# Substitutions in a helical minibinder against a hemerythrin domain-containing protein

The starting design is an 82-residue minibinder that lays its second and third helices against a hemerythrin domain-containing protein from a Candidatus Sericytochromatia bacterium.

Target sequence: MMATDLLKKQHRKAEELFKKLEKGGRMTAGTLDDLATDLIAHMAIENEIFYPAVRSVQPDLIAEAIEEHAVAEFELKRLIATNPKDKAFAPRLKVLQELIEHHVEEEERDLFPKIEKALGGARSTELVAAMQQRFKEIKADDTLSLLFKGAKSADERSRAADLATAT

Starting binder sequence: NKEEIEEELDKVKKEVEKMSKEDLKKRLKETSKEFAKLDKEYMKLLRASKKDIKKLRELIQIMDFLFDIKAYIKKLLKKLSQ

Predicted structure:
Amino acid sequence: MMATDLLKKQHRKAEELFKKLEKGGRMTAGTLDDLATDLIAHMAIENEIFYPAVRSVQPDLIAEAIEEHAVAEFELKRLIATNPKDKAFAPRLKVLQELIEHHVEEEERDLFPKIEKALGGARSTELVAAMQQRFKEIKADDTLSLLFKGAKSADERSRAADLATAT
Amino acid sequence: NKEEIEEELDKVKKEVEKMSKEDLKKRLKETSKEFAKLDKEYMKLLRASKKDIKKLRELIQIMDFLFDIKAYIKKLLKKLSQ
Repeated sequence: MMATDLLKKQHRKAEELFKKLEKGGRMTAGTLDDLATDLIAHMAIENEIFYPAVRSVQPDLIAEAIEEHAVAEFELKRLIATNPKDKAFAPRLKVLQELIEHHVEEEERDLFPKIEKALGGARSTELVAAMQQRFKEIKADDTLSLLFKGAKSADERSRAADLATAT
Repeated sequence: NKEEIEEELDKVKKEVEKMSKEDLKKRLKETSKEFAKLDKEYMKLLRASKKDIKKLRELIQIMDFLFDIKAYIKKLLKKLSQ
């Protein structure tokens, strides 16, 4: 399996979770947590392992992708802090979805094909192993802590809007 | 840079730790008002047909700082209400 195949799988999973959030329903909080943890881990393995390993192939595209990650991470932070029943939730979710879709499209159209041509089989196997292990480590820990610096608990990070209304 | 932002965040956290419940509420209101002003510009940039990532990143740096301060103040207020 190519390192780009692993990332594409994660992209498809994120798309499925966005579809579930668009429909709404009683499992919205759980689906949002799944999306948040998957996106945080996905962006982390790209920033920490994948992009550094392949930066020379397309340094300008990778620099842009890192900046897009930072914008998406902030919007994710805003979304998690929004009560799902707040009228601001739907537009914030839409913005995050559009940011991620744009990023995914650029990666799969413009970046990944060039990396696939340049990346040897042995190197790709090494990257996949490192990326899979790191992804698992991030998801086994308190993943949301990577996104929030000031909050104590997952409840506070996930329900920051509720905390604001309690004061 | 990242280290300077973290240092400034710690400095402000230490400052608000010394505040009374009433001063914390006032600071939270002021910080939330400033954040709301920036949020309007943030949403305008996000809704533009061509997104200016550089301007978005500059704005996010300020808003993220304010977000973390607001979260910390809310944490302190919750603790004082127990």

Binder F35, Y42, I60, M63 and D64 surround target F74, while binder F67 lies against target K77, A81 and F148. Further along, binder L46 meets target V95 and L99, and binder I53 meets target E67. Salt bridges join binder D39 to target R78, binder R57 to target E67, and binder D64 and D68 to target K77.

All structures and outcomes here come from computation, and none has been measured in an experiment. Each variant is built on the best design so far and compared with it, and substitutions always refer to the binder.

## K74E and L77I

With K74E and L77I, predicted binding to the target holds steady. Both positions lie in helix 3, and neither makes a lasting contact with the target before or after, which may explain why even a charge reversal is tolerated. The starting design is retained.

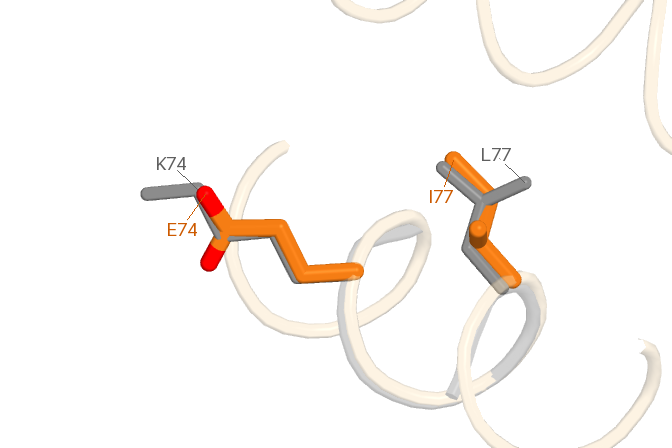
K74E and L77I with the old binder laid onto the new pose, old side chains in gray and new in orange; target residues, blue in close-ups, are too distant to be drawn here. These views use one predicted model apiece and draw its polar contacts as dashes; the text counts only contacts that most of the models share.

## K78Y

Modelled binding with K78Y is about the same. The lysine in helix 3 has no stable partner, whereas the tyrosine rests against target R159. An aromatic ring can pair well with an arginine side chain, but this added contact brings no clear benefit, and the substitution is not adopted on its own.

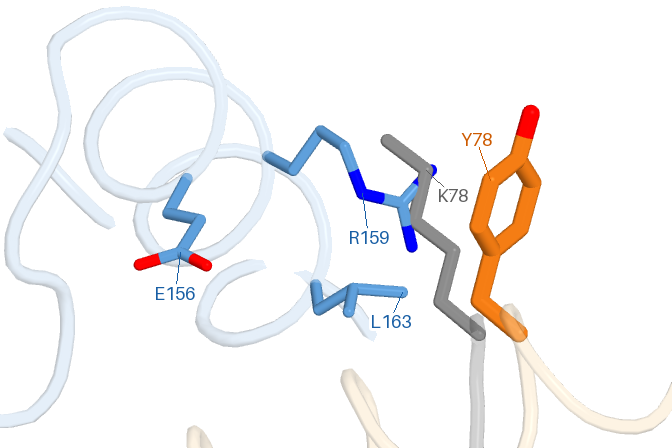
K78Y with target E156, R159 and L163.

## R57S and K78Y

For this binder, R57S with K78Y helps predicted binding. In helix 3, R57 lies against target E67 and A70 and forms a salt bridge with E67. The much shorter serine stays in touch with that glutamate through a hydrogen bond, and Y78 again meets target R159. New contacts also link binder I53 to target E68, binder I60 to target A70, and binder K74 to target L163.

Since K78Y alone is neutral, R57S makes the difference, at least when the tyrosine is present. Removing the long arginine may let helix 3 settle more snugly, outweighing the lost salt bridge. Both substitutions are carried forward.

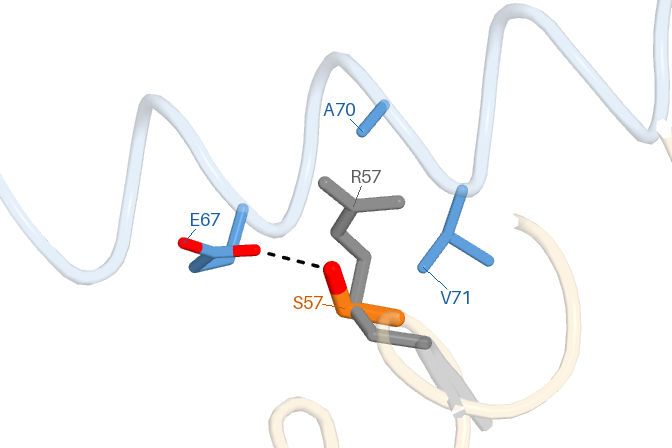
R57S with target E67, A70 and V71.

## E6F and I60F

Together, E6F and I60F greatly weaken predicted affinity for the target. In helix 1, E6 only grazes target K149, and phenylalanine there finds no regular partner. In helix 3, F60 touches the same target residues as the isoleucine: A70, V71 and F74.

The surroundings suffer, however. Binder Y42 loses its hydrogen bond to target E75, binder L56 leaves target V71, and binder S57 loses its close fit against target E67. A ring at position 60 may be too bulky and wedge the helices apart, although E6F could share responsibility. Neither is kept.

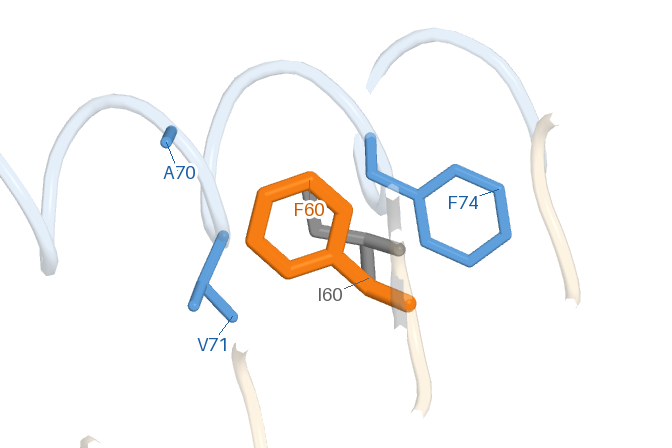
I60F with target A70, V71 and F74.

## L46R and F67Y

L46R and F67Y are expected to leave the binder holding the target far less tightly. In helix 2, L46 touches the hydrophobic target residues V95 and L99. Arginine retains V95 and forms a salt bridge with target E75, but it also brings a positive charge near target R78.

In helix 3, Y67 abandons the site that phenylalanine occupies among target K77, A81 and F148. It lies instead against target R159 and D162, hydrogen-bonding to the backbone of R159. The binder repositions, with its F35 leaving target F74 and its Y42 leaving target R78. Either charge repulsion or the added hydroxyl could contribute, and the pair is discarded.

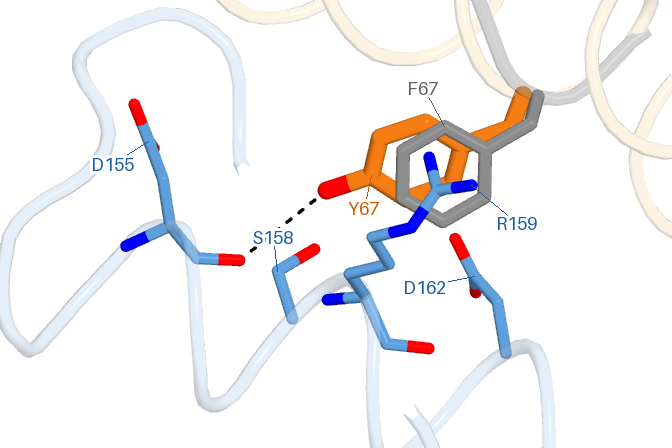
F67Y with target D155, S158, R159 and D162, the old binder laid onto the new pose.

## D68E

The D68E variant shows a loss in computed affinity. This helix 3 position keeps its salt bridge to target K77, and the longer glutamate also reaches target loop residue K149, touching it and hydrogen-bonding to its backbone. These contacts look favorable and do not explain the loss. One possibility is that the extra methylene makes the same salt bridge harder to accommodate. D68 stays.

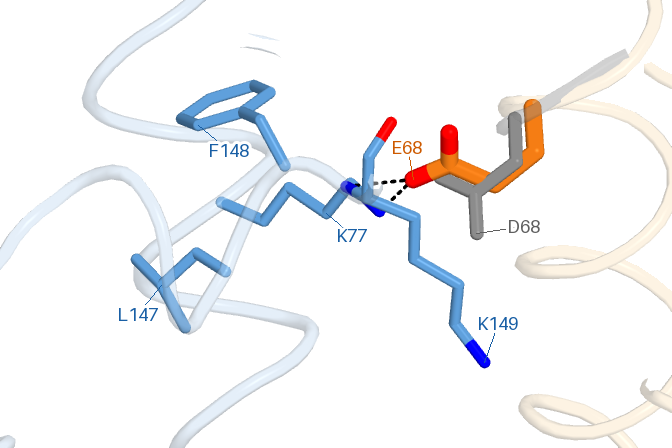
D68E with target K77, L147, F148 and K149.

## I53Q

With I53Q, binding to the target drops in the model. Isoleucine at this end of helix 3 rests against target E67 and E68, whereas glutamine merely brushes target V71. The binder shifts, its L46 loses target V95 and L99, and its S57 fits less closely against target E67. A nonpolar side chain here seems to help seat this end of the binder, so the glutamine is not kept.

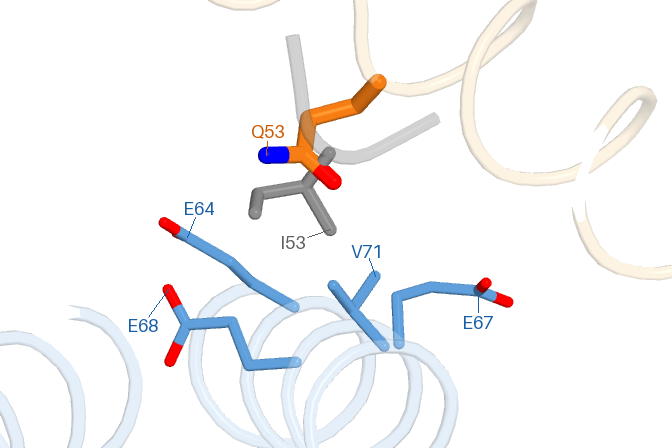
I53Q with target E64, E67, E68 and V71.

## E6K and K74M

Predicted binding with E6K and K74M worsens sharply. Lysine at position 6 loses the glutamate's faint contact with target K149, and the two positive charges may repel. In the best design so far, binder K74 lies along target L163 and hydrogen-bonds to its backbone. Methionine cannot donate that bond and touches target A160 instead. Binder F67 also loses target F148. The two substitutions cannot be judged separately, and both are dropped.

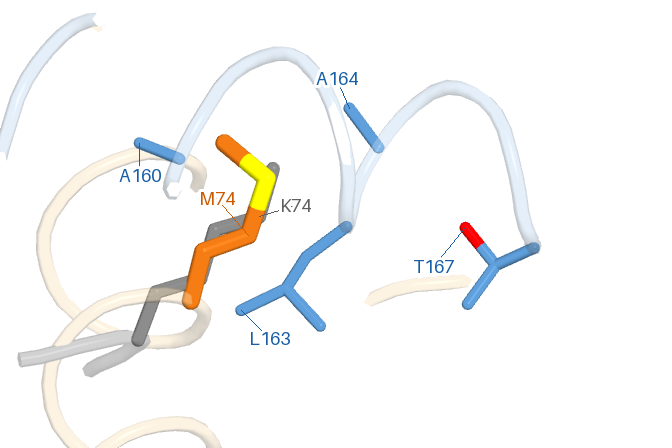
K74M with target A160, L163, A164 and T167.

## L46Q and F67L

For this binder, L46Q with F67L is binding-neutral in the prediction. Glutamine preserves the leucine's contacts with target V95 and L99, without the charge that arginine brings. Leucine at position 67 keeps target K77 and trades A81 and F148 for F74.

The binder settles differently: its F35 leaves target F74 and its I53 leaves target E67 and E68, while its D39 gains a salt bridge to target R92 and its D64 closes on target K77. These changes may offset one another, so neither original side chain appears indispensable. The best design so far is unchanged.

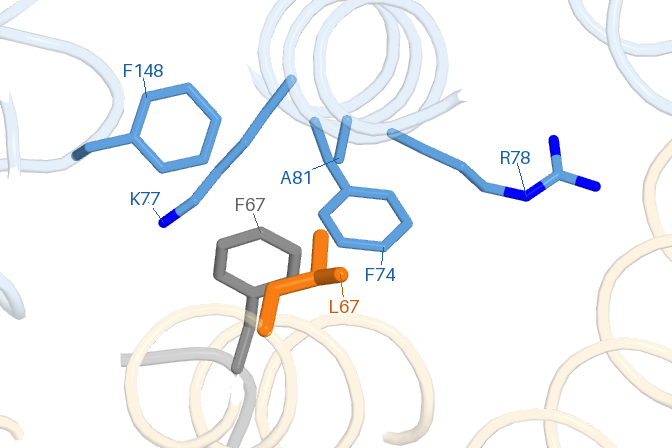
F67L with target F74, K77, R78, A81 and F148.

## L56P and F67T

Combining L56P and F67T weakens modelled affinity. Proline extends the leucine's contact with target V71 to target E67 and A70, but it lacks a backbone amide hydrogen and may distort helix 3. The small, polar threonine keeps target K77 and F148 but no longer reaches A81.

The binder moves, separating its F35 from target F74, its L46 from target L99 and its I53 from target E67. New contacts from binder D39 to target R92 and binder K54 to target H102 apparently fail to compensate. Either substitution could be responsible, and neither is retained.

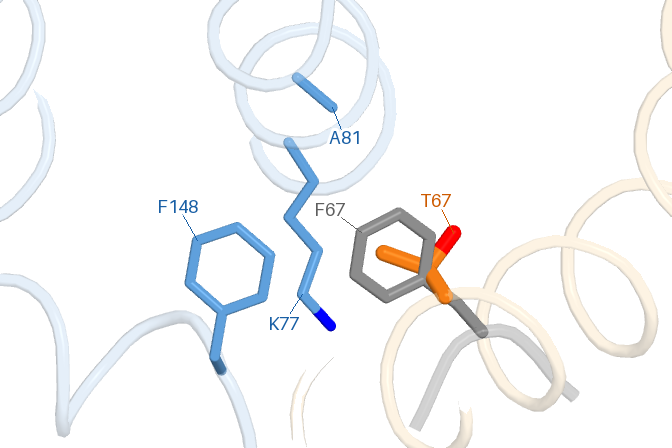
F67T with target K77, A81 and F148.

## D68E and K74A

D68E with K74A is predicted to leave the binder holding the target less tightly. Binder E68 again keeps the salt bridge to target K77 and adds contacts with target K149. Alanine at position 74 still touches target L163 but loses the hydrogen bond to its backbone, while binder K70 gains one to the backbone of target A164. Because D68E is already unfavorable alone, the loss need not come from K74A. Both are set aside.

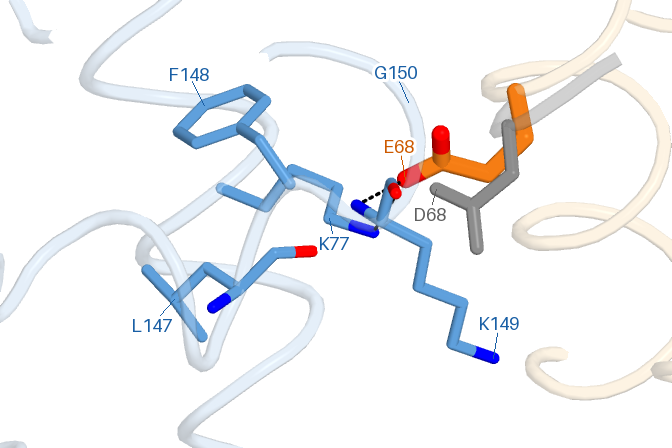
D68E with target K77, L147, F148, K149 and G150.

## I53W

The I53W variant shows a gain in computed affinity. Where isoleucine reaches only target E67 and E68, tryptophan spans target E64, E68, V71, L99 and H102. Its broad ring system suits a site that combines hydrophobic side chains, a histidine and the aliphatic stems of glutamates.

Binder L46 gives up target V95 and L99, binder Y42 moves from target R78 toward E75, and binder Y78 gains target L163. Taken with I53Q, the result suggests that this site rewards a large, mostly nonpolar surface. W53 is carried forward.

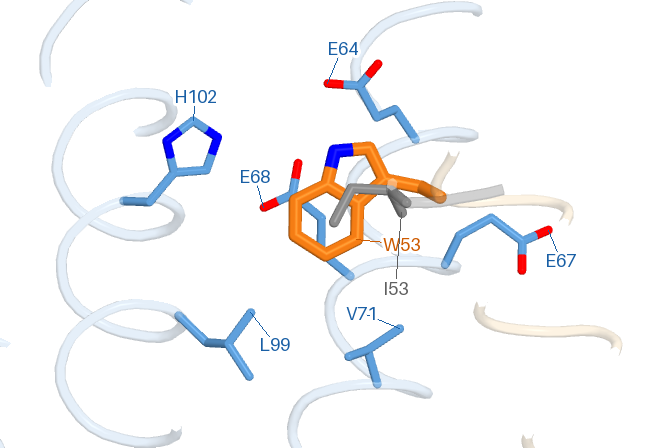
I53W with target E64, E67, E68, V71, L99 and H102.

## F67M and K75R

With F67M and K75R, predicted binding drops. The flexible methionine keeps target K77 but exchanges A81 and F148 for F74 and R78. Also in helix 3, arginine at position 75 loses the lysine's salt bridge to target E156 and lies against target K152 and L163. Binder K13 loses its hydrogen bond to the backbone of target K149 as well.

Leucine at position 67 makes a similar exchange in a neutral variant, so the lost salt bridge is a plausible contributor, though it is not tested alone. Neither substitution is kept.

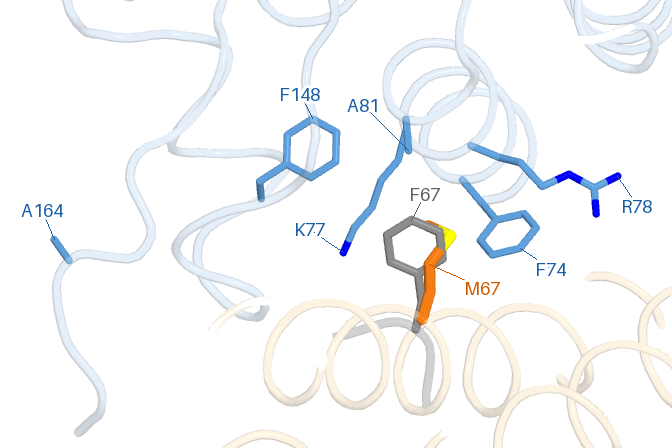
F67M with target F74, K77, R78, A81, F148 and A164.

## K13F and I60V

Modelled binding with K13F and I60V improves. In helix 1, phenylalanine replaces the lysine's hydrogen bond to the backbone of target K149 with a ring lying against target K149 and G150. Glycine has no side chain, which leaves the backbone accessible to a flat ring. Valine at position 60 keeps both target V71 and F74 with one carbon fewer.

Binder E6 now rests on target K149, binder D68 hydrogen-bonds to that residue's backbone, and binder Y42 gains target V71, although binder Y78 loses target L163. Better coverage of the loop, a closer fit at position 60, or both could account for the gain. The pair is carried forward.

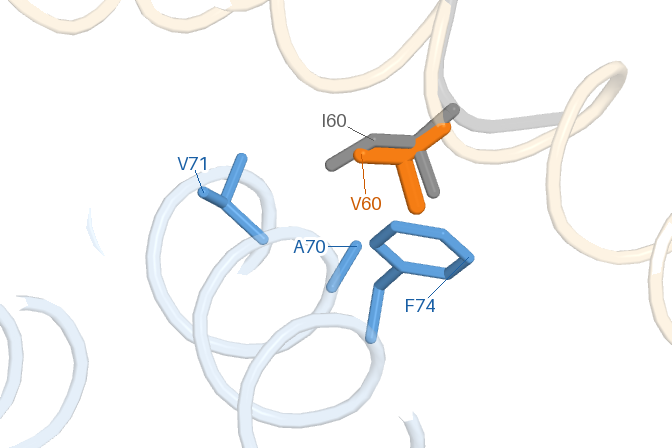
I60V with target A70, V71 and F74.

## D39W and D68E

For this binder, D39W with D68E strongly hinders predicted binding. In helix 2, tryptophan touches target F74, R78 and A166 but sacrifices the aspartate's salt bridge to R78. Binder E68 retains the aspartate's links to target K77 and K149, adding contact with target F148 and a hydrogen bond to the backbone of target G150. Binder F67 trades target A81 for A164.

The loss exceeds that seen with D68E alone in an earlier design, which suggests an added cost from removing the charge partner of target R78. Neither substitution is adopted.

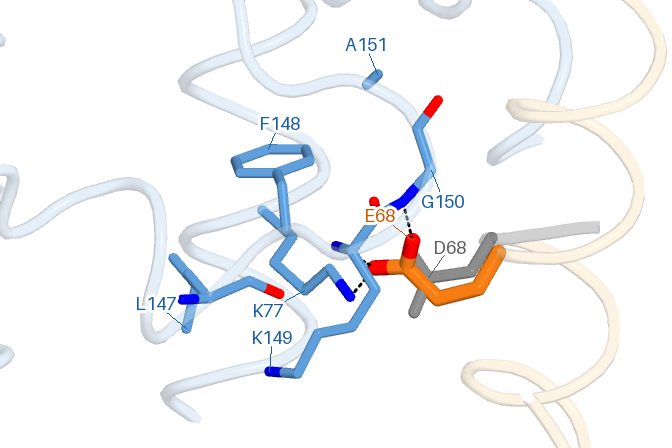
D68E with target K77, L147, F148, K149, G150 and A151.

## The final design and what the target favors

The best design overall carries K13F, I53W, R57S, I60V and K78Y. Its predicted binding is far better than that of the starting design, and its interface is modelled with confidence.

Final binder sequence: NKEEIEEELDKVFKEVEKMSKEDLKKRLKETSKEFAKLDKEYMKLLRASKKDWKKLSELVQIMDFLFDIKAYIKKLLYKLSQ

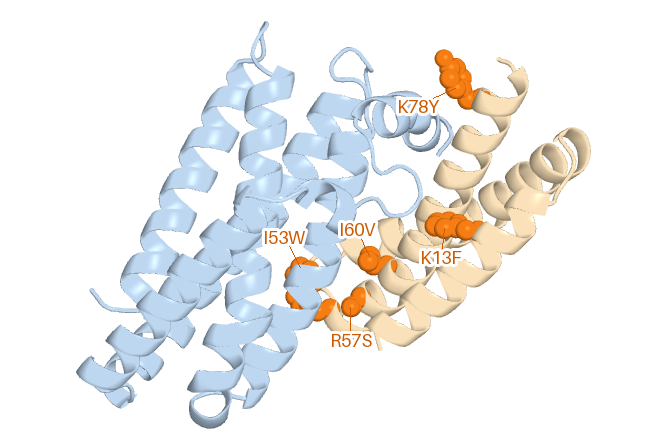
The final complex, with the target in pale blue, the binder in pale orange and side chains that differ from the start as orange spheres.

The predictions favor a hydrophobic center around target V71 and F74, supplied by binder F35, Y42, M63 and a compact residue such as valine at position 60. They favor a large aromatic at binder position 53, reaching target L99 and H102, and a small hydrogen-bonding residue at 57, facing target E67. No variant that replaces binder F67, beside target K77, A81 and F148, comes out ahead, although leucine is tolerated alongside L46Q.

Around this center, the favored design has aspartates at binder positions 39, 64 and 68 to pair with target R78 and K77, and lysine at 75 for target E156. Binder F13 covers the target loop at K149 and G150, though its benefit is seen only together with V60.

The clearest substitutions to avoid are glutamine at binder position 53 and glutamate at 68. Bulky aromatics at 39 or 60, arginine at 46, proline at 56 and replacements of E6 also appear unfavorable, but only in paired variants. Additional contacts do not by themselves raise predicted affinity, so each substitution is best judged by how the whole interface settles around it.